Biochemist: The target is a bacterial glycine cleavage system H protein, with this sequence: METYFTKEHEWVKVKEGVAAVGITEYAAHQLGDVTFVELPQVGKQVKQFEVLAAIESVKAASDIYAPVSGKVTQVNEALDDRPEIVNEAAEEAGWIAWIEMGDTSELNGLLTREQYDEYLKGLE

The starting minibinder is: RSEEELEEEERRRLAREAFVYNMNVLYRKFQAELEEAKNSDEEAVREAVEEYQRKSDLMIEFFAD

This is the structural model for those sequences.
Amino acid sequence: METYFTKEHEWVKVKEGVAAVGITEYAAHQLGDVTFVELPQVGKQVKQFEVLAAIESVKAASDIYAPVSGKVTQVNEALDDRPEIVNEAAEEAGWIAWIEMGDTSELNGLLTREQYDEYLKGLE
Amino acid sequence: RSEEELEEEERRRLAREAFVYNMNVLYRKFQAELEEAKNSDEEAVREAVEEYQRKSDLMIEFFAD
């Protein structure tokens, strides 16, 4: 299972043409206590870097951008009841949505874990 | 136990709870789709079963450890 990142702090785990998407631990920490996640509708078609979802915290609101183009096929409905899962397990239980990818070559422009970690050093 | 070990146990507990929650959601949607498909045709039934199996397998591969 391969993992990729965006400079907007989304992570992407890829299996069998499906991208599971969430925000990184760094992004979750920067947001503070998450109070609401606006999940996309299943069936929504998105283009790479379009708004996929939105997340609200006690101190900020942020859009979550689609790291790849495709159709949303699943959303994490647990977040409707317990949005704080994003803070507690951003990169595991805190996933946001699945995108069935239309063009897997779009992964080539995303960051690896090593590249993302290096990118984060430049921000601090 | 150290603070790090307690935090890891809590993350694993959350992972299992979220997994079970989402598997239950997937199953309920499947049951609804299956009921609708049974009123349509055999192809719709096969498609509902195959989609449920595919999503169940992906949920396991992404999140079960």
């Amino acid at each position: 299972m391969e993992t990729y990142f965006t400079k907007e702090h989304e992570w992407v785990k890829v299996k069998e043409g499906v991208a599971a998407v969430g925000i990184t631990e760094y992004a979750a920490h920067q947001l503070g206590d998450v109070t609401f996640v606006e999940l996309p509708q299943v069936g929504k078609q998105v283009k790479q870097f379009e708004v996929l979802a939105a997340i609200e915290s006690v101190k900020a609101a942020s859009d979550i951008y689609a790291p790849v183009s495709g159709k949303v096929t699943q959303v994490n409905e647990a977040l409707d009841d317990r949005p704080e899962i994003v803070n507690e397990a951003a990169e595991e239980a805190g996933w946001i949505a699945w995108i069935e990818m239309g063009d897997t070559s779009e992964l080539n422009g995303l960051l690896t874990r090593e590249q993302y970690d290096e990118y984060l050093k430049g921000l601090e | 136990r150290s603070e790090e070990e307690l935090e890891e146990e809590e993350r694993r507990r959350l992972a299992r709870e979220a997994f079970v929650y989402n598997m239950n959601v997937l199953y309920r949607k499947f049951q609804a789709e299956l009921e609708e498909a049974k009123n349509s045709d055999e192809e719709a039934v096969r498609e509902a079963v195959e989609e449920y199996q595919r999503k169940s397998d992906l949920m396991i591969e992404f999140f079960a450890d």

How does it sit?

Structural biologist: The structures and binding effects here are all computed predictions, not measurements. The binder lays two helices against the target. On the first, Tyr21, Asn22 and Val25 meet the target's Asn76 to Ala78 stretch, while Glu17 and Lys29 form salt bridges with target Arg82 and Glu77. On the second, Leu58, Met59, Phe62 and Phe63 cover the strands around target Trp98. This design is our first reference.

Biochemist: Do Glu7→Lys and Leu14→Ile together hurt or help binding?

Structural biologist: They are predicted to help, and this variant becomes the reference. On the first helix, Ile14 keeps leucine's contact with target Glu88 and adds target Ile85, so its branching may fit better. Binder position 7 has no steady contact either way, though neither substitution is tested alone.

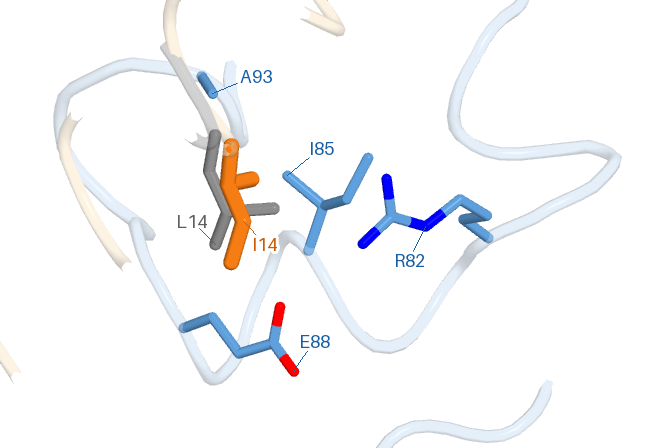
Leu14→Ile, with the old side chain gray, the new one orange, and target Arg82, Ile85, Glu88 and Ala93 blue. Here and below, any dashes link polar atoms that lie close in one sampled model; only those that persist from model to model count as bonds in the text.

Biochemist: Is Asn22→Phe with Glu61→Gln a gain or a loss?

Structural biologist: A large predicted loss. Binder Asn22 hydrogen-bonds to target Asn76 and the Glu77 backbone; phenylalanine rests against target Asn76, Ala78 and Trp95 but cannot make those bonds. On the second helix, Gln61 trades a salt bridge with target Lys15 for hydrogen bonds to Lys15 and Glu16. Either exchange could be costly.

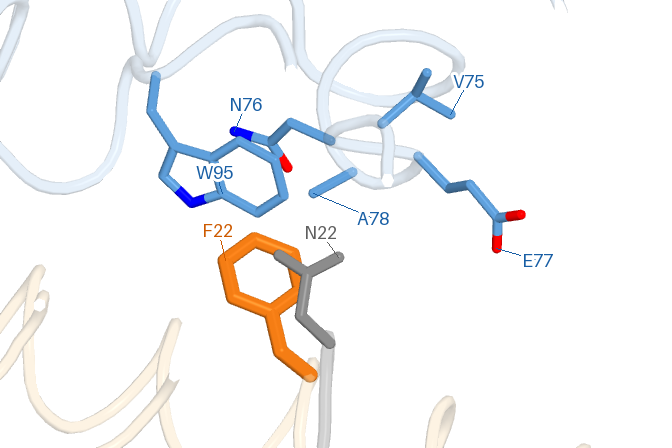
Asn22→Phe beside target Asn76, Glu77, Ala78 and Trp95.

Biochemist: Would Glu10→Arg loosen the binder's grip?

Structural biologist: No, its modelled grip tightens. Glu10 has no steady partner, whereas arginine forms a salt bridge with target Glu88. A positive charge probably suits that acidic neighbor better. The reference now includes Arg10.

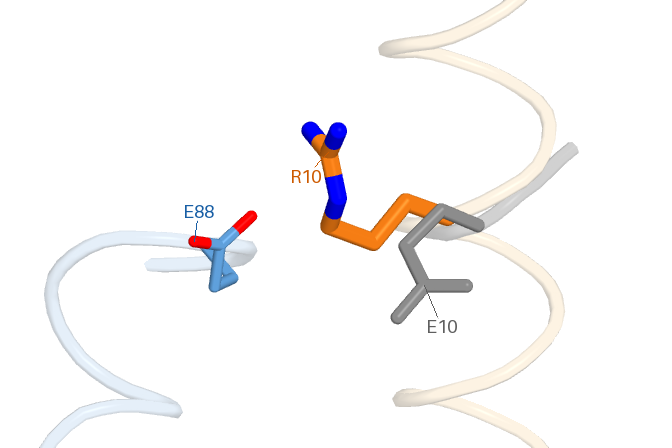
Glu10→Arg beside target Glu88.

Biochemist: Should Tyr21→Val with Phe62→Met bind worse than the reference?

Structural biologist: Yes, it is expected to. Binder Val21 still touches target Glu77 and Ala78, though with a smaller side chain. Binder Met62 keeps target Met1, Lys15 and Ala20 but loses Lys13, Val14, Val18 and Trp98. Removing either aromatic ring might be responsible.

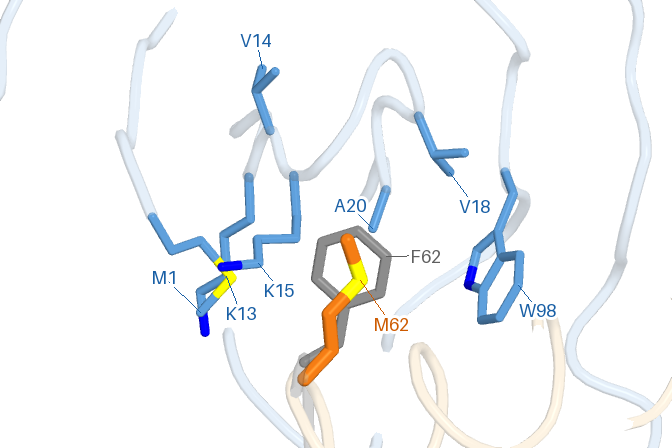
Phe62→Met among target Met1, Lys15, Val18, Ala20 and Trp98.

Biochemist: With Lys55→Asp and Leu58→Ile, is the complex more or less stable?

Structural biologist: Less stable, by prediction. On the second helix, Asp55 keeps target Gln74 and Trp98 but loses lysine's hydrogen bond to the target's Thr73 backbone. Binder Ile58 retains leucine's partners, while nearby Phe62 loses target Val18 and Trp98, suggesting disturbed packing.

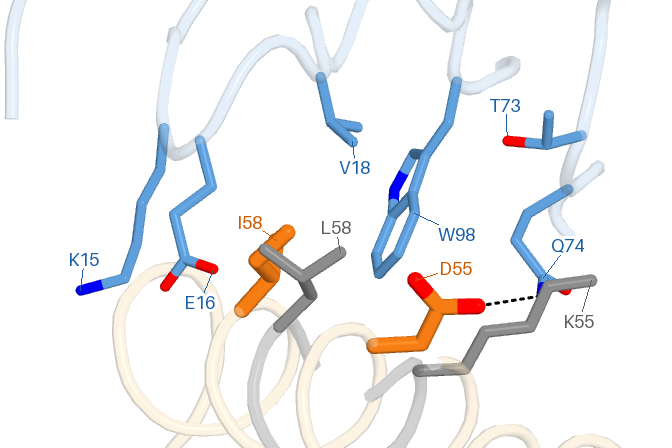
Lys55→Asp and Leu58→Ile near target Val18, Thr73, Gln74 and Trp98.

Biochemist: Does Arg11→Leu with Leu58→Pro lose affinity?

Structural biologist: Yes, predicted affinity falls sharply, and the binder cannot be placed reliably. Leucine cannot reproduce Arg11's salt bridge with target Glu92, and proline may distort the second helix where Leu58 meets target Lys15, Val18 and Trp98.

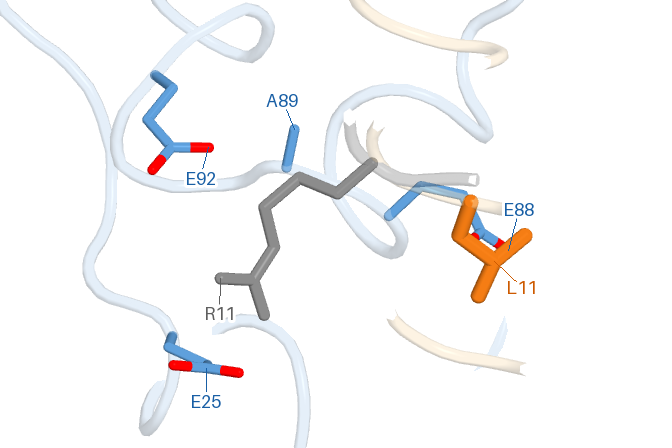
Arg11→Leu, superimposed on the reference pose, near target Glu88, Ala89 and Glu92.

Biochemist: Do Lys29→Arg and Asp57→Arg hurt or help?

Structural biologist: They help in the prediction, and both enter the reference. Binder Arg29 preserves the salt bridge with target Glu77. Binder Arg57 forms one with target Glu16, where aspartate has no steady contact, and binder Arg54 and Leu58 also gain contacts with that loop residue. This may explain the gain, although the substitutions are not separated.

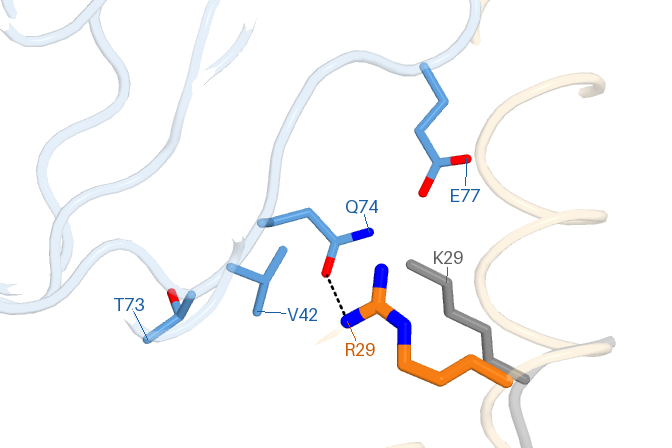
Lys29→Arg near target Val42, Thr73, Gln74 and Glu77.

Biochemist: Is Arg10→Glu with Ile14→Leu a gain or a loss?

Structural biologist: A large computed loss. Restoring these starting residues removes position 10's salt bridge with target Glu88 and position 14's contact with target Ile85. That supports the idea that this patch anchors the first helix.

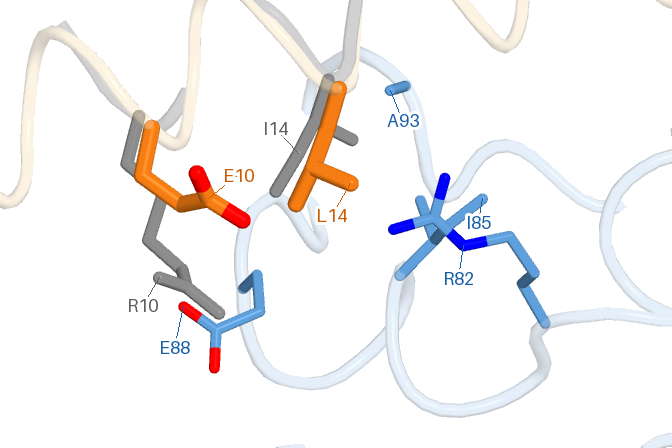
Arg10→Glu and Ile14→Leu near target Ile85 and Glu88.

Biochemist: Would Lys55→Asp with Leu58→Ile loosen the current reference's grip?

Structural biologist: Yes, the predicted grip loosens here too. Binder Asp55 again lacks the bond to target Thr73. Binder Ile58 loses contact with target Glu16, and binder Arg54 touches that residue but no longer hydrogen-bonds to its backbone.

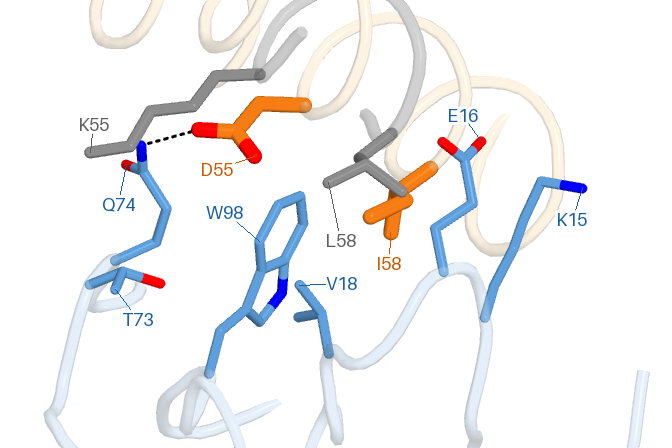
Lys55→Asp and Leu58→Ile near target Glu16, Thr73, Gln74 and Trp98.

Biochemist: Should Leu58→Ile alone bind worse than the reference?

Structural biologist: Yes, it is predicted to. Isoleucine keeps target Glu16, Val18 and Trp98 but loses Lys15. The contacts lost differ among the Ile58 variants, so no single one explains this. Branching close to the backbone may suit this helical site less well.

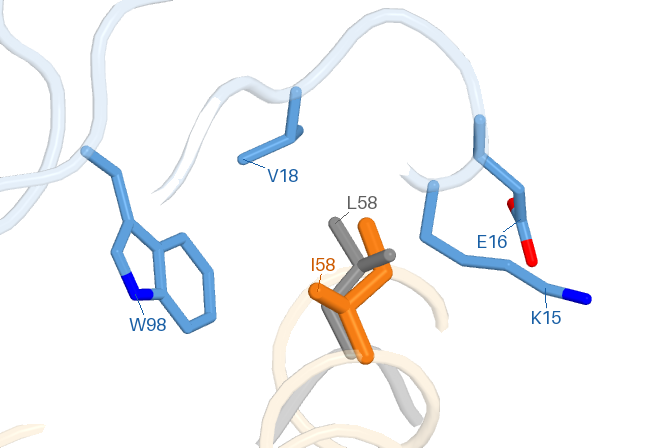
Leu58→Ile among target Lys15, Glu16, Val18 and Trp98.

Biochemist: With Glu51→Arg and Phe62→Met, is the complex more or less stable?

Structural biologist: About equally stable as modelled, so the reference stays. Binder position 51 has no steady contact either way. Met62 keeps only target Met1 and Ala20, while binder Phe63 picks up target Trp11 and Ala20, perhaps compensating. This hints that Tyr21→Val contributes to the earlier loss, though the backgrounds differ.

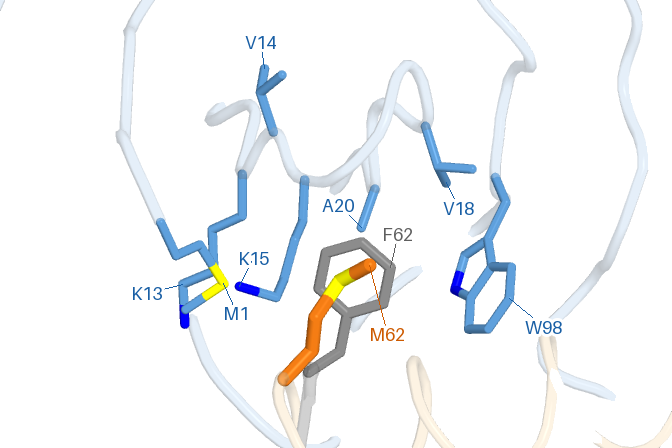
Phe62→Met near target Met1, Lys13, Lys15, Ala20 and Trp98.

Biochemist: Does Glu47→Arg with Lys55→Asp lose affinity?

Structural biologist: Yes, computed affinity drops. Neither residue at binder position 47 steadily engages the target, while Asp55 once more gives up the bond to target Thr73, making it the likelier cause.

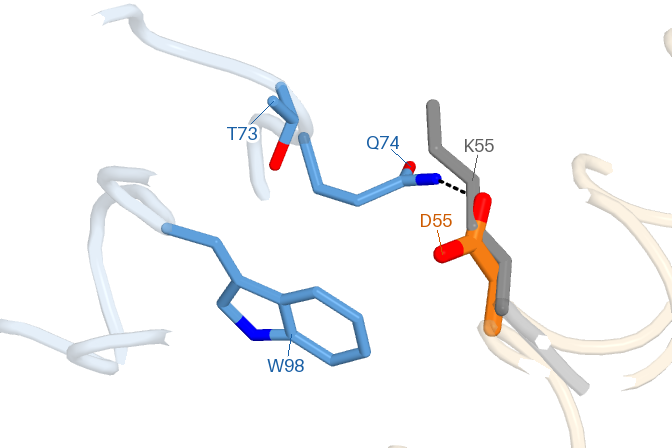
Lys55→Asp beside target Thr73, Gln74 and Trp98.

Biochemist: Does Lys55→Asp by itself hurt or help?

Structural biologist: It hurts predicted binding. Contacts with target Gln74 and Trp98 survive, but the Thr73 backbone bond does not. Lysine's reach and hydrogen-bond-donating tip probably matter, since aspartate offers neither.

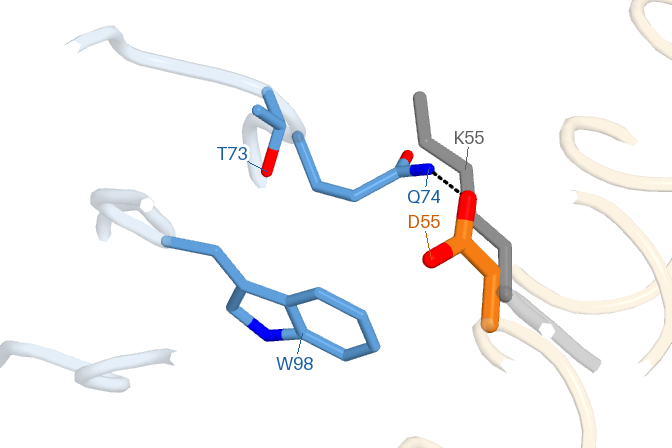
Lys55→Asp with target Thr73, Gln74 and Trp98.

Biochemist: Is Arg54→Asn with Lys55→Ser a gain or a loss?

Structural biologist: A predicted loss. Binder Asn54 loses arginine's salt bridge with target Glu100 and its bond to the target's Glu16 backbone. Binder Ser55 holds target Gln74 but loses Thr73 and Trp98. Both replacements seem too short.

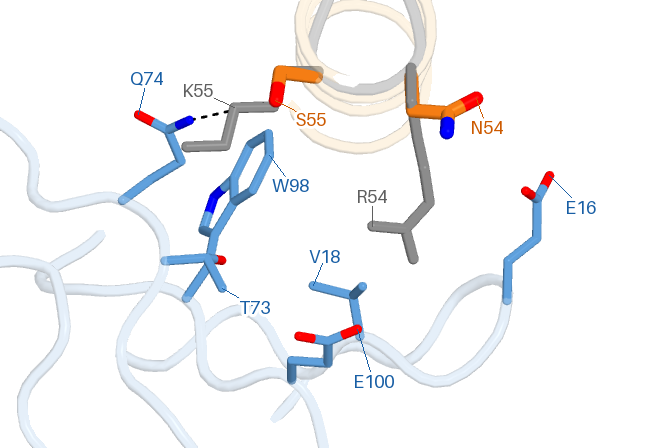
Arg54→Asn and Lys55→Ser near target Glu16, Thr73, Gln74, Trp98 and Glu100.

Biochemist: Would Arg11→Asn with Asn22→Arg loosen the grip?

Structural biologist: Yes, the expected grip loosens greatly, and no trustworthy arrangement emerges. In the reference, Arg11 bonds to the target's Glu88 backbone, and Asn22 to target Asn76 and Glu77. Asparagine may fall short at the first site and arginine may crowd the second.

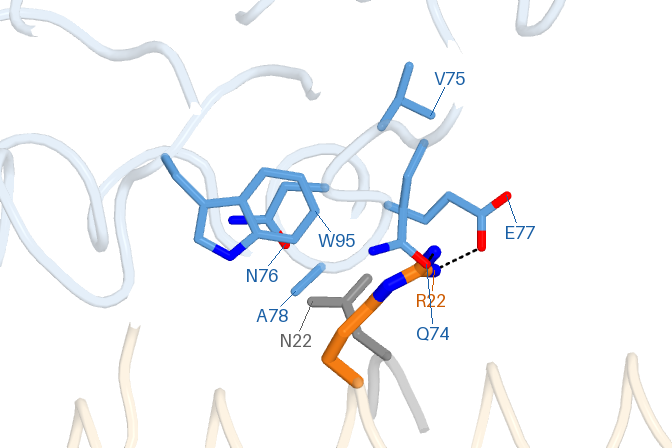
Asn22→Arg near target Asn76, Glu77, Ala78 and Trp95.

Biochemist: Should Ala15→Tyr with Glu17→Met bind worse than the reference?

Structural biologist: Yes, far worse by prediction, with the binder's placement uncertain. Its Ala15 only grazes target Ala93, and there may be no room for tyrosine. Methionine also lacks the charge for Glu17's salt bridge with target Arg82.

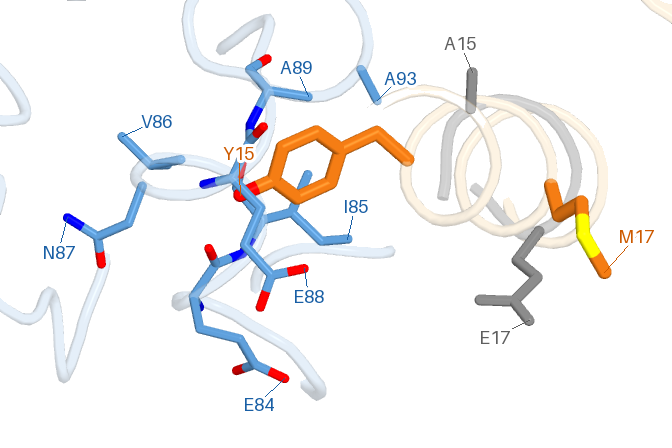
Ala15→Tyr and Glu17→Met, superimposed on the reference pose, near target Ile85, Glu88 and Ala93.

Biochemist: With Glu61→Gly and Phe62→Glu, is the complex more or less stable?

Structural biologist: Much less stable, as computed. Binder Gly61 loses the salt bridge with target Lys15 and may weaken the helix. Binder Glu62 merely brushes target Met1 and Lys15, probably because a charged group is a poor match for the largely hydrophobic patch that phenylalanine covers.

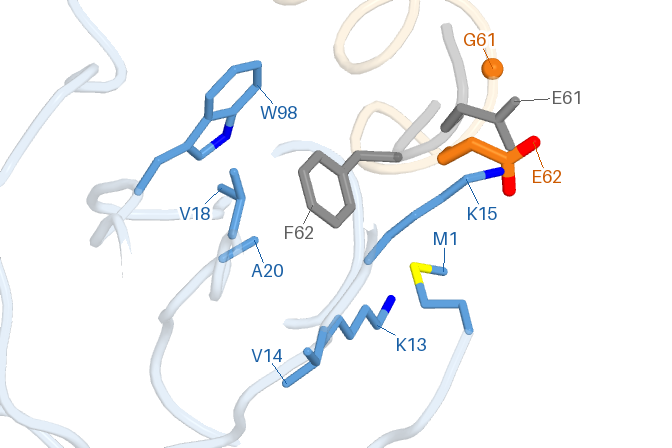
Glu61→Gly and Phe62→Glu near target Met1, Lys15, Val18, Ala20 and Trp98.

Biochemist: Which design is best overall?

Structural biologist: The one carrying Glu7→Lys, Glu10→Arg, Leu14→Ile, Lys29→Arg and Asp57→Arg. It is predicted to bind far better than the start, with a confidently modelled interface. Its sequence is: RSEEELKEERRRRIAREAFVYNMNVLYRRFQAELEEAKNSDEEAVREAVEEYQRKSRLMIEFFAD

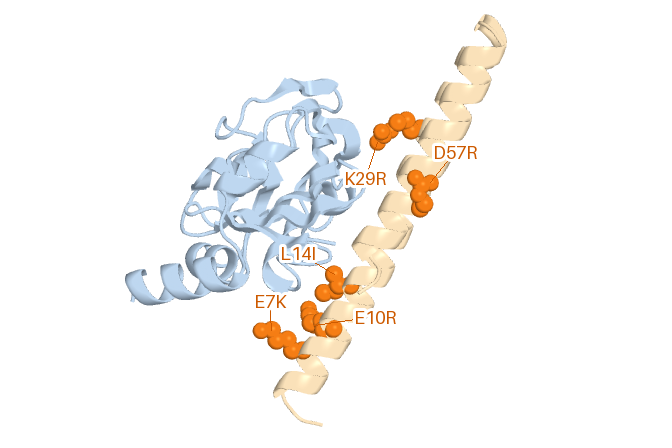
The final complex, with the target pale blue, the binder pale orange, and side chains that differ from the start as orange spheres.

Biochemist: What does this target want from a binder?

Structural biologist: The predictions favor long, positive side chains facing its glutamates: binder Arg10, Arg29, Arg54 and Arg57 pair with target Glu88, Glu77, Glu100 and Glu16, respectively. Placement matters, since binder Glu17 and Glu61 meet positive target residues, and variants adding arginine at non-contacting positions 47 or 51 show no net gain.

On the binder's first helix, they favor Ile14 and Tyr21 for packing and a small, polar Asn22 for hydrogen bonds. On the second, they favor Lys55 reaching the target backbone, with hydrophobic Leu58, Met59 and Phe62 around target Trp98, though methionine at 62 can be tolerated.

They disfavor aspartate at binder position 55 and isoleucine at 58, each on its own. Paired substitutions also suggest avoiding bulk at 15 or 22, shorter residues at 11 or 54, proline at 58, glycine at 61 and negative charge at 62.